# Fitting an antibody to a helix-and-strand surface on a DUF6888 protein

A site made of helix and strand poses a mixed chemical problem. Its aromatic and aliphatic side chains can be shielded from water, but any polar group buried with them needs a new partner. The target here, a DUF6888 domain-containing protein from Cyanophyceae, presents such a site to an antibody Fv.

Target sequence: MTNSEEQGANYSYEKYTAQLLTCFSLTYWATKMYLPVNVVRVDERTGQVFFLAGEETAILINRNGLWRLL

Starting design: VH: QVQLVQSGAEVKKPGASVKVSCKAFGYTFTENYMHWVRQAPGQGLEWVGWINTNKGKTNYAQKFQGRVTMTRDTSISTAYMELSRLRSDDTAVYYCARFLIDDEDEQIWGQGTMVTVSS VL: DIQMTQSPSSVSASVGDRVTIACRASESMVLNFNWYQQRPGKAPQLLIYATSDLLSGVPSRFSGSGSGTDFTLTINSLQPEDFATYYCQQHLIYGVTFGGGTKLEIK

Modelled complex:
């Protein structure tokens, strides 16, 4: 792991927080809808989070916490 | 430059249908959902629905379910909204919009299409 | 569909004033809560996304806050260009709802 990658993650702490808040909100929504949260995975190359509830609700969460339905 | 260009104004009678087009320029059309929002004269914004421009999947506001059909043609980067069994209270400006937001991007709205329903 | 109740429907204010606009959602845990500005004859423009994040280029006199079902837009030191109609918007997983709007008029 290179220093620039570690420094990049450290400098992005605020954006990391935004993704966590979005994940929490999506998880709360999923359980309210009686859907299992099947996948939560970070793409280390892009920093985006893939969120899957049930079989069909697939969501991509950007570094800034914004999300879109796939 | 990124923009959405809509078809021209329409005058329709009650019971007819209208189909509004929205052509996208300057971005990859299939990477974004297309939303439709209407605004009656002097009134607020009302969401009509969205279409996933890549997959064609749609979702409509309950008020329009059964009367609206959204489609797209990816070869010409164009989305369509068709509203059937028109009533006088469907008179409005109809906008297409790309809601996808990044810190460095703006939402893009079409110029609007006035649809007038009158006998 | 989730209901959005926006108040007041109109407000009259002077340049330099502080204005607060409220919006209430019918359900808790709003995923994306946004604020829009619409000038007469123009399409709406996004001001604030994710409750409190200003879109790039939006002046810092605009701020948003809220949680649960209650959200506010505040404009500090009102400027002539701020006279417009403001809409709240909730973007859920599968749907979108706008508030009824607040017309901000110059006194």
């Amino acid at each position: 792991m290179t220093n620039s990658e570690e420094q990049g993650a450290n400098y992005s702490y605020e954006k990391y927080t935004a993704q966590l808040l979005t994940c929490f909100s999506l998880t709360y929504w999923a359980t309210k809808m009686y859907l299992p949260v099947n996948v939560v995975r970070v793409d280390e190359r892009t920093g985006q989070v893939f969120f899957l509830a049930g079989e069909e609700t697939a969501i991509l969460i950007n570094r800034n916490g914004l999300w879109r339905l796939l | 430059q990124v923009q959405l260009v809509q078809s021209g104004a329409e005058v329709k009678k009650p019971g007819a249908s209208v189909k509004v087009s929205c052509k996208a320029f300057g971005y990859t059309f299939t990477e974004n959902y297309m939303h439709w929002v209407r605004q009656a004269p002097g009134q607020g914004l009302e969401w009509v629905g969205w279409i996933n421009t890549n997959k064609g999947k749609t979702n409509y506001a309950q008020k329009f379910q059964g009367r609206v059909t959204m489609t797209r043609d990816t070869s010409i980067s164009t989305a369509y909204m068709e509203l059937s069994r028109l009533r006088s209270d469907d008179t409005a400006v109809y906008y297409c919009a790309r809601f996808l937001i990044d810190d460095e991007d703006e939402q893009i709205w079409g110029q609007g299409t006035m649809v007038t329903v009158s006998s | 569909d989730i209901q959005m109740t926006q108040s007041p429907s109109s407000v009259s204010a002077s340049v330099g004033d502080r204005v607060t606009i409220a919006c209430r959602a019918s359900e808790s845990m709003v995923l994306n809560f946004n604020w829009y500005q619409q000038r007469p004859g123009k399409a709406p423009q996004l001001l604030i996304y994710a409750t409190s994040d200003l879109l790039s280029g939006v002046p810092s006199r605009f701020s948003g806050s809220g949680s649960g079902t209650d959200f506010t837009l505040t404009i500090n030191s009102l400027q002539p260009e701020d006279f417009a109609t403001y809409y709240c918007q909730q973007h859920l997983i599968y749907g979108v709802t706008f508030g009824g709007g607040t017309k901000l008029e110059i006194k």

All structures and outcomes here are computed, with each effect drawn from comparing predicted interfaces and none from measurement. Numbering runs sequentially along each chain and follows no antibody scheme. Binder residues are marked VH or VL, and unmarked residues belong to the target. Each round modifies the parent sequence, meaning the best design so far.

## Round 1

The binder is modified through VH Ile101Met/Asp103Ser and VL Ser28Asn/Tyr49Asn, and its predicted affinity falls. In the parent sequence, VH Asp103 forms a salt bridge with target Lys15, and VL Tyr49 rests against Leu66. Serine lacks the charge and asparagine lacks the ring, but the variant cannot be placed reliably, so the cause stays open.

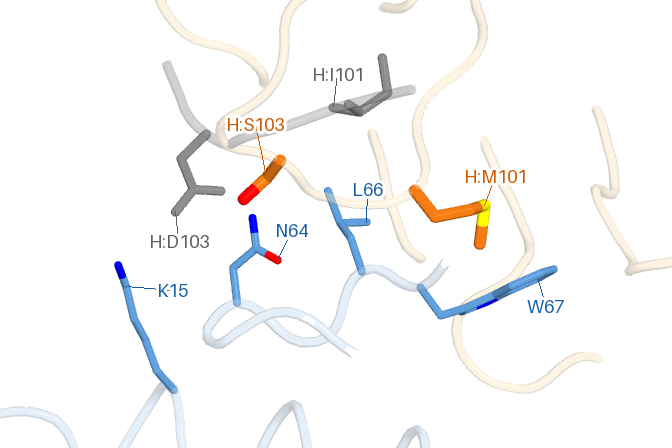
VH Ile101Met/Asp103Ser laid onto the earlier pose near Lys15, Asn64, Leu66 and Trp67, with old side chains gray, new ones orange and target residues blue. Only one of the repeated predictions is pictured each time, with dashes for its possible hydrogen bonds; the description keeps to bonds found in a majority of the models.

## Round 2

After VH Tyr33Leu/Asp103Asn and VL Glu27Trp/Met29Val, the modelled interface is plausibly less stable. Beforehand, VH Tyr33 hydrogen-bonds to the Leu69 backbone, VL Glu27 pairs with Lys32, and VL Met29 lies across Phe24, Ser25 and Tyr28. The swaps could disturb both strand and helix contacts, although no dependable structure emerges to show it.

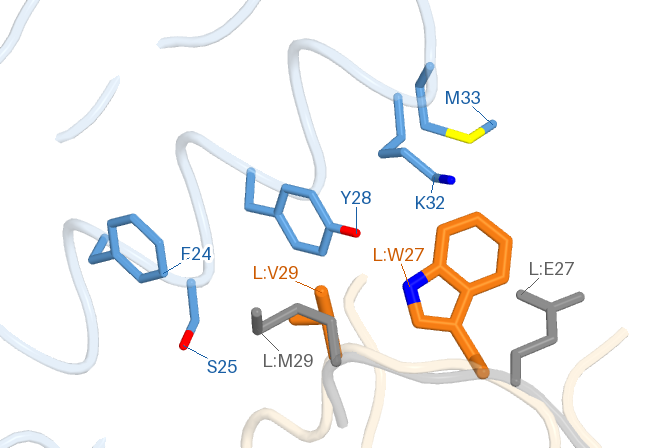
VL Glu27Trp/Met29Val beside target Phe24, Ser25, Tyr28 and Lys32.

## Round 3

If you make VH Asp103Phe alone, predicted binding stays about where it was. Phenylalanine gives up the Lys15 salt bridge but still meets Asn64, while VL Met29 gains contact with Trp29 and Lys32. Either the bridge is worth little, as is common for exposed charge pairs, or the new packing offsets its loss. The starting design remains the parent sequence.

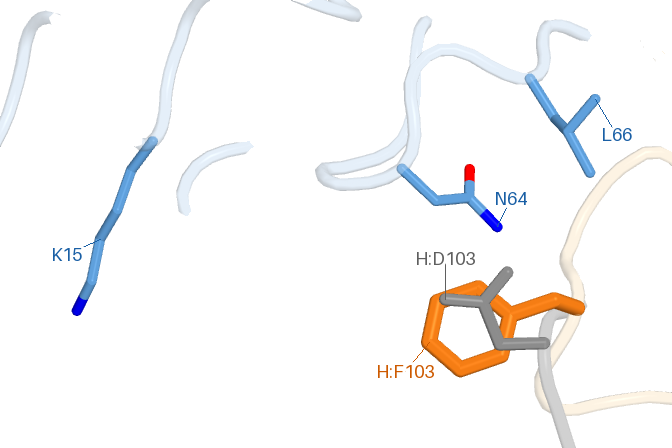
VH Asp103Phe with target Lys15, Asn64 and Leu66.

## Round 4

With VH Phe99Ile/Ile101Asn/Asp102Gly and VL Leu92Gly, computed binding comes out stronger than for the parent sequence. Where VH Ile101 only grazed Leu66, asparagine lies against Trp67 and hydrogen-bonds to its backbone, a natural partner for a side-chain amide. The other swapped residues make little or no contact.

Elsewhere, VH Tyr33 reaches Leu70 and VH Lys57 forms a salt bridge with Glu56, while VL Asn32 loses its hydrogen bond to Trp67. This round cannot divide the credit, and all four swaps are carried forward.

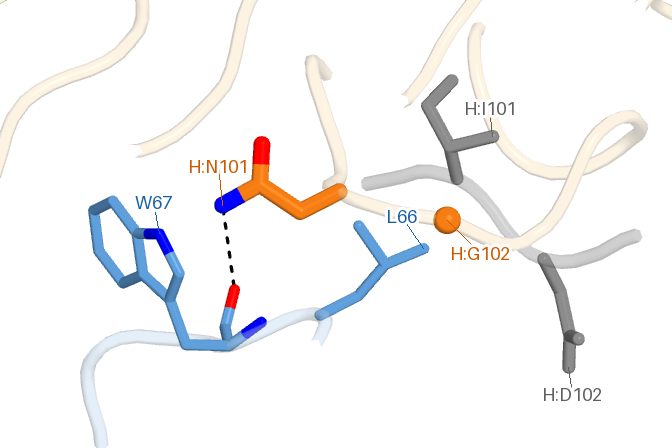
VH Ile101Asn/Asp102Gly near target Leu66 and Trp67, with the old binder laid onto the new pose.

## Round 5

The binder is altered by VH Gly102Arg/Asp103Tyr and VL Glu27Trp/Ile93Leu. Its predicted grip is thereby greatly loosened. VL Glu27 can no longer pair with Lys32, and VL Ile93, which sat against Leu26 and Ile59, changes its branching. Arginine may also crowd the VH loop near Leu66. Without a trustworthy pose, these remain possibilities.

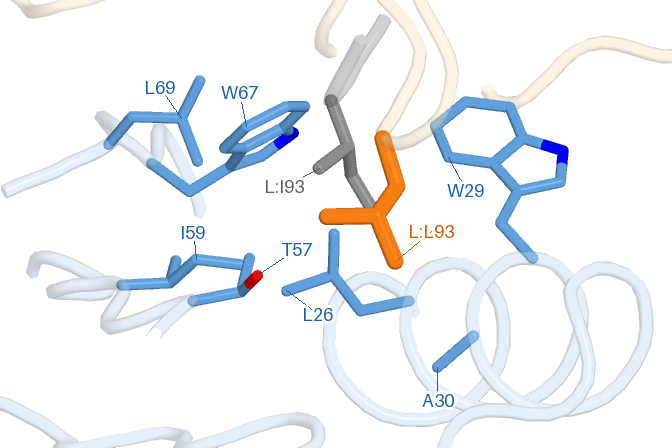
VL Ile93Leu among target Leu26, Trp29, Ile59 and Trp67.

## Round 6

The swap is VL Ser28Ile, and predicted affinity falls. Neither residue holds a lasting contact with the target, but the neighbours rearrange. VL Met29 leaves Tyr28, and VL Leu31 trades Ser25 and Trp29 for Ala18, while VL Val30 picks up Leu21 and Ser25. The branched side chain seems to act indirectly, changing how this loop sits on the helix.

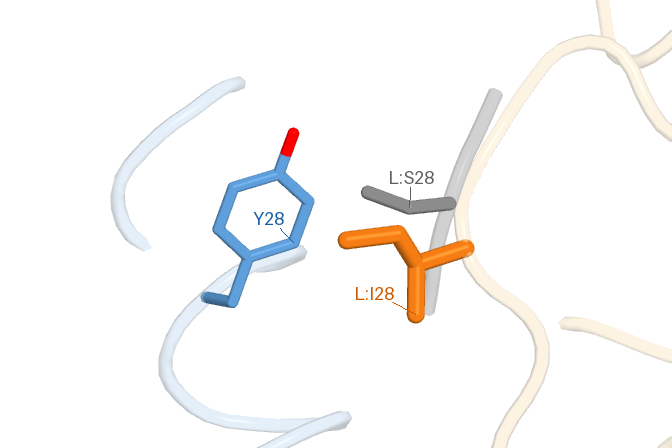
VL Ser28Ile near target Tyr28.

## Round 7

The modelled interface after VH Gly102Phe is plausibly less stable. Glycine only brushed Leu66, whereas the ring presses against Leu66, Trp67 and Arg68. However, VH Asn101 loses its bond to the Trp67 backbone, VL Leu31 leaves Trp29, and VL Ile93 leaves Ile59. The added bulk apparently gains local packing at the expense of better contacts elsewhere.

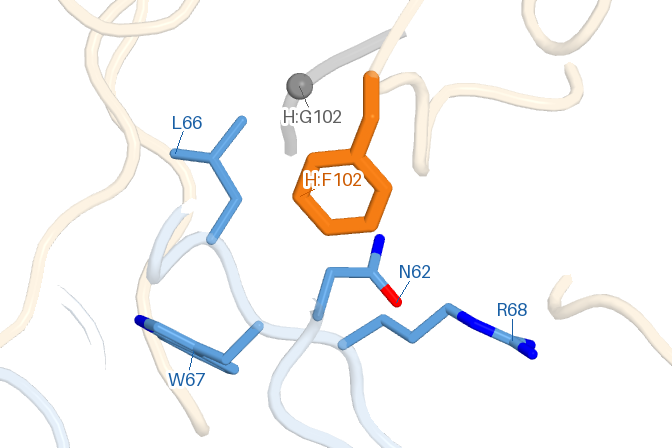
VH Gly102Phe with target Asn62, Leu66, Trp67 and Arg68.

## Round 8

If you make VL Asn32Trp, predicted binding goes down sharply. The asparagine only skims Leu66 and Trp67, which might suggest space for a larger residue. Yet the variant has no reliable bound arrangement, perhaps because the indole does not fit. Light contact need not mean an empty pocket.

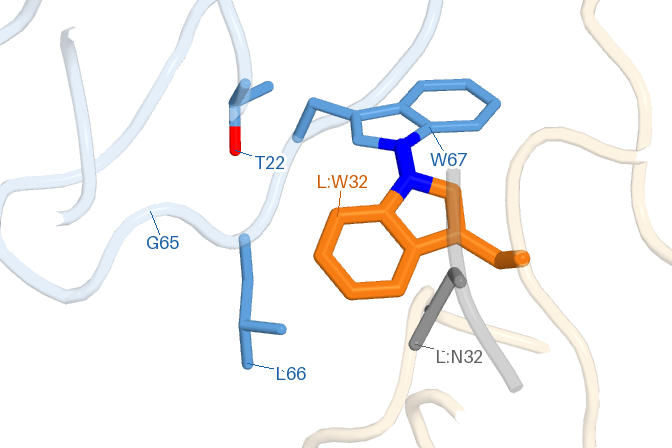
VL Asn32Trp beside target Thr22, Gly65, Leu66 and Trp67.

## Round 9

With VH Asn101Asp and VL Met29Gln/Ala50Leu/Gly92Val, computed binding comes out weaker than for the parent sequence. VH Asp101 loses the bond to the Trp67 backbone, possibly because a carboxylate cannot donate a hydrogen bond. The more polar VL Gln29 abandons methionine's contacts with Phe24, Ser25, Tyr28 and Trp29, and merely grazes Lys32.

The binder shifts, and its new contacts, including VL Leu50 against Gly65 and Leu66, do not appear to compensate.

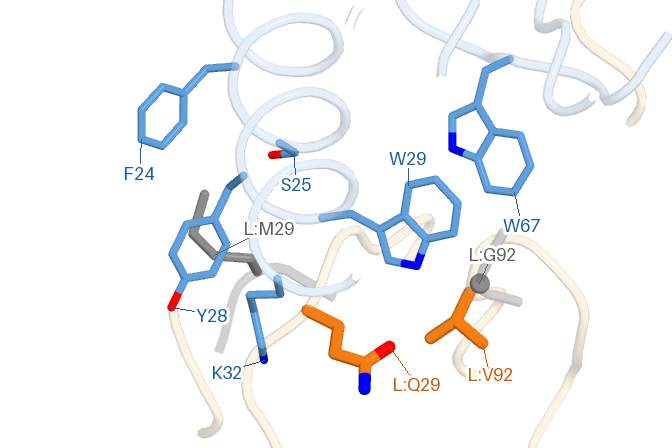
VL Met29Gln/Gly92Val with target Phe24, Tyr28, Trp29, Lys32 and Trp67.

## Round 10

The binder is altered by VH Glu104Pro. Its predicted grip is thereby greatly tightened. Glutamate had no lasting contact, whereas proline settles against Leu66. Nearby, the VH Gly102 backbone now hydrogen-bonds to Asn62 and to the backbone of Trp67, and the VL Leu31 backbone also bonds to Trp67.

Proline offers a nonpolar ring and restricts backbone rotation, so it may both cover the leucine and hold the loop in a shape that pairs with the strand. This variant becomes the parent sequence.

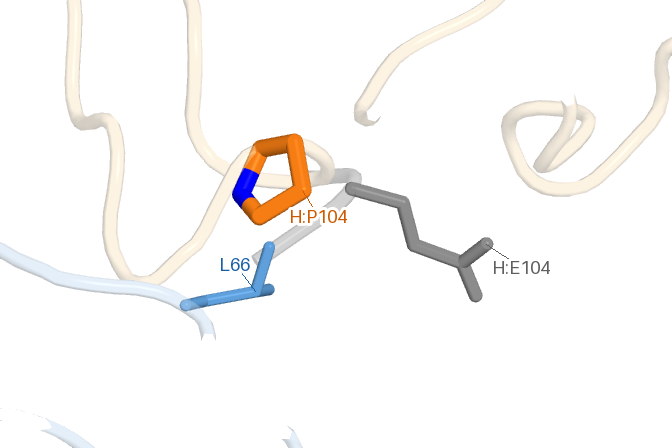
VH Glu104Pro beside target Leu66.

## Round 11

Through VH Tyr33Pro/Gly102Ala/Pro104Ile and VL Ile93Phe, predicted affinity falls steeply. Every swap replaces an engaged residue: VH Tyr33 at Leu69 and Leu70, VH Gly102 at Asn62 and Trp67, VH Pro104 at Leu66, and VL Ile93 among Leu26, Trp29, Ile59 and Trp67. Loop shape and packing could both suffer, but the variant's placement is too uncertain to tell.

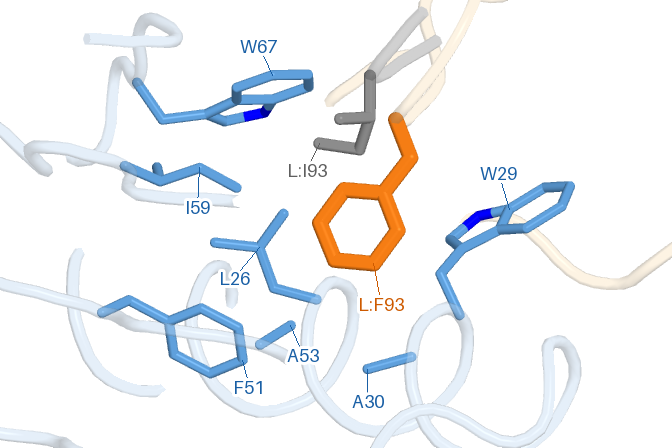
VL Ile93Phe among target Leu26, Trp29, Phe51, Ile59 and Trp67.

## Round 12

After VH Asn101Gln/Gly102Arg/Asp103Tyr and VL Ile93Leu, the modelled interface is plausibly much less stable. No credible pose is found. Larger side chains may disrupt the VH backbone's bonds with Asn62 and Trp67, and leucine may fit the hydrophobic patch less well than isoleucine. Three swaps recur from round 5, which casts suspicion on that group without isolating a member.

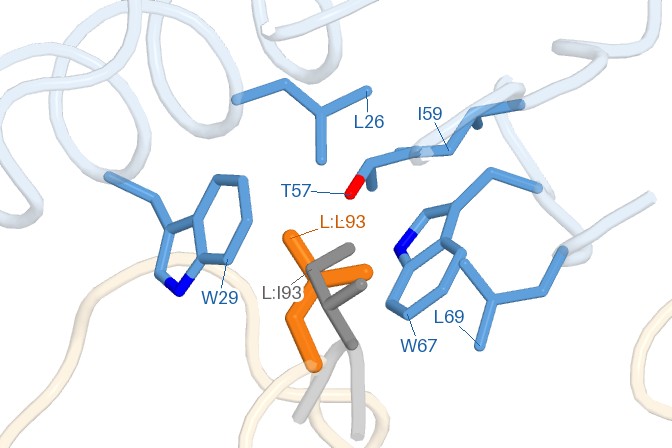
VL Ile93Leu with target Leu26, Trp29, Thr57, Ile59, Trp67 and Leu69.

## Round 13

If you make VL Gly92Leu, restoring the starting residue, predicted binding goes down. Both residues only brush Trp67, but with leucine, VL Ile93 loses Leu26 and VH Trp50 loses Leu69. This reversal isolates one swap from round 4 and supports glycine in the present background, perhaps because it lets the loop seat its neighbour better.

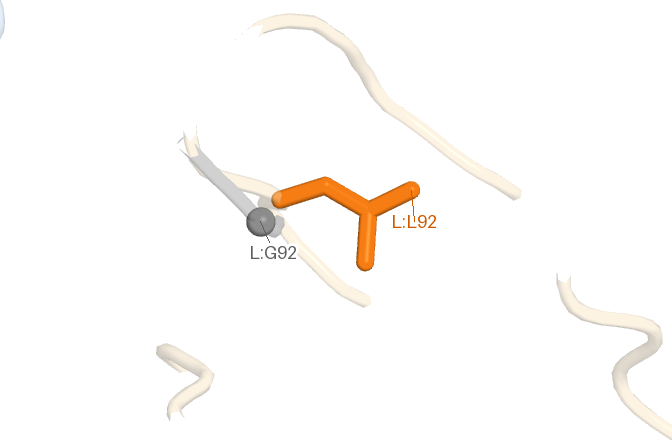
VL Gly92Leu, with no target residue near enough to draw.

## Round 14

With VH Gly102Asn/Asp103Asn and VL Leu31Phe/Asn32Tyr, computed binding comes out weaker than for the parent sequence. VH Asn102 keeps the backbone bonds and adds contacts along the strand, and VL Tyr32 bonds to the Trp67 backbone.

In exchange, VL Phe31 lacks leucine's packing with Ser25 and Leu26 and its backbone bond to Trp67. VH Asn101 also leaves Trp67, and VL Met29 leaves Tyr28. These losses seem to outweigh the gains, though no single swap can be blamed.

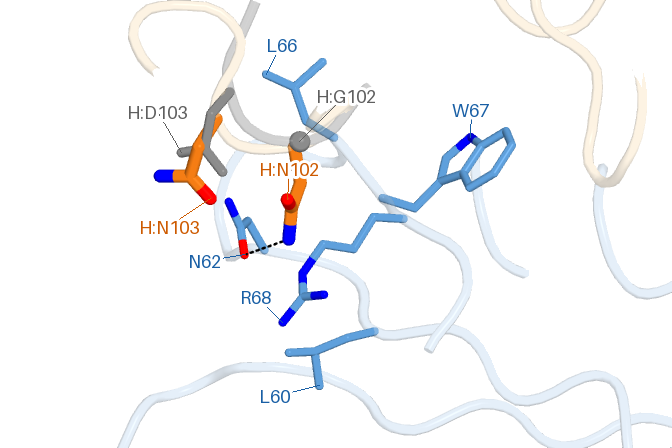
VH Gly102Asn/Asp103Asn near target Asn62, Leu66, Trp67 and Arg68.

## Round 15

The binder is altered by VL Ser28Phe, and its predicted grip loosens. Serine lightly touched Tyr28, while phenylalanine finds no steady partner. As in round 6, VL Met29 loses Tyr28, VL Leu31 loses Ser25 and Trp29, and VL Val30 gains Leu21 and Ser25. Such similar responses to differently shaped hydrophobic residues suggest that serine helps position the loop.

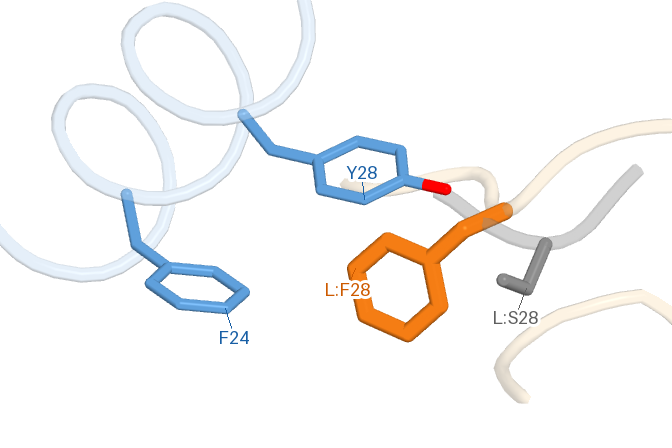
VL Ser28Phe near target Phe24 and Tyr28.

## Round 16

The binder is modified through VH Lys55Ser, and its predicted affinity holds roughly steady. Neither residue engages the target consistently, so this charge probably contributes little. The swap is not kept.

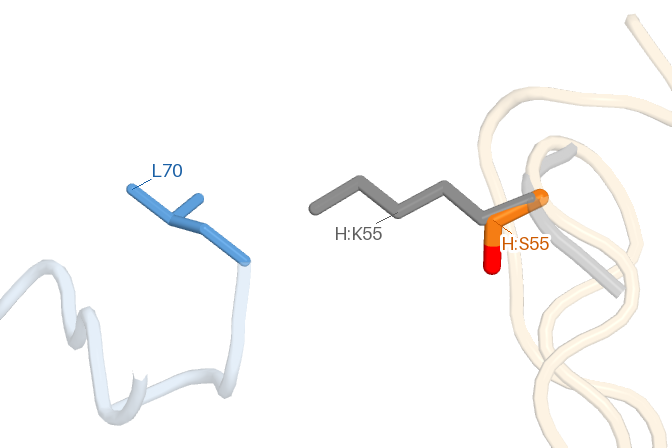
VH Lys55Ser near target Leu70.

## The resulting design

The best design comes from round 10 and carries VH Phe99Ile/Ile101Asn/Asp102Gly/Glu104Pro with VL Leu92Gly. It is predicted to bind far better than the start, and its interface is modelled with moderate confidence.

Final design: VH: QVQLVQSGAEVKKPGASVKVSCKAFGYTFTENYMHWVRQAPGQGLEWVGWINTNKGKTNYAQKFQGRVTMTRDTSISTAYMELSRLRSDDTAVYYCARILNGDPDEQIWGQGTMVTVSS VL: DIQMTQSPSSVSASVGDRVTIACRASESMVLNFNWYQQRPGKAPQLLIYATSDLLSGVPSRFSGSGSGTDFTLTINSLQPEDFATYYCQQHGIYGVTFGGGTKLEIK

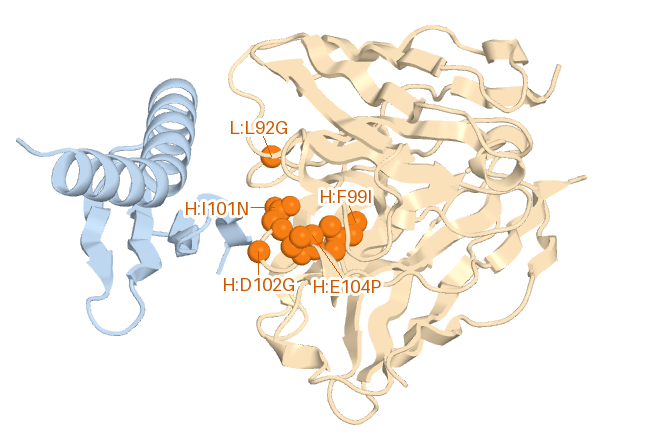
The whole final complex, with the target pale blue, the binder pale orange and side chains that differ from the start as orange spheres.

## What this target wants from a binder

The predictions favor hydrophobic coverage across the helix and strands. Aliphatic VL Leu31 and VL Ile93 share Leu26, Trp29 and Trp67, while VL Met29 covers Phe24 and Tyr28. Aromatic VH Tyr33, VH Trp50 and VL Tyr94 gather around Leu69, and VL Tyr49 meets Leu66. Salt bridges join VL Glu27 to Lys32 and VH Lys57 to Glu56. None of these binder residues is swapped alone, so their individual worth is uncertain.

Along the strand, the predictions favor close backbone pairing with Trp67, with glycine at VH 102 and proline at VH 104, the clearest single gain. Asparagine at VH 101 suits this arrangement, though its contribution is not isolated. They also favor serine at VL 28 and glycine at VL 92, small residues that appear to position their neighbours.

The swaps to avoid, on these predictions, put bulky side chains at VH 102 or at VL 28, 32 or 92. VH 55 and VH 103 look more tolerant, each on the evidence of one isolated swap. On this surface, extra local contact is not expected to help if it pulls the VL loops off their helix contacts.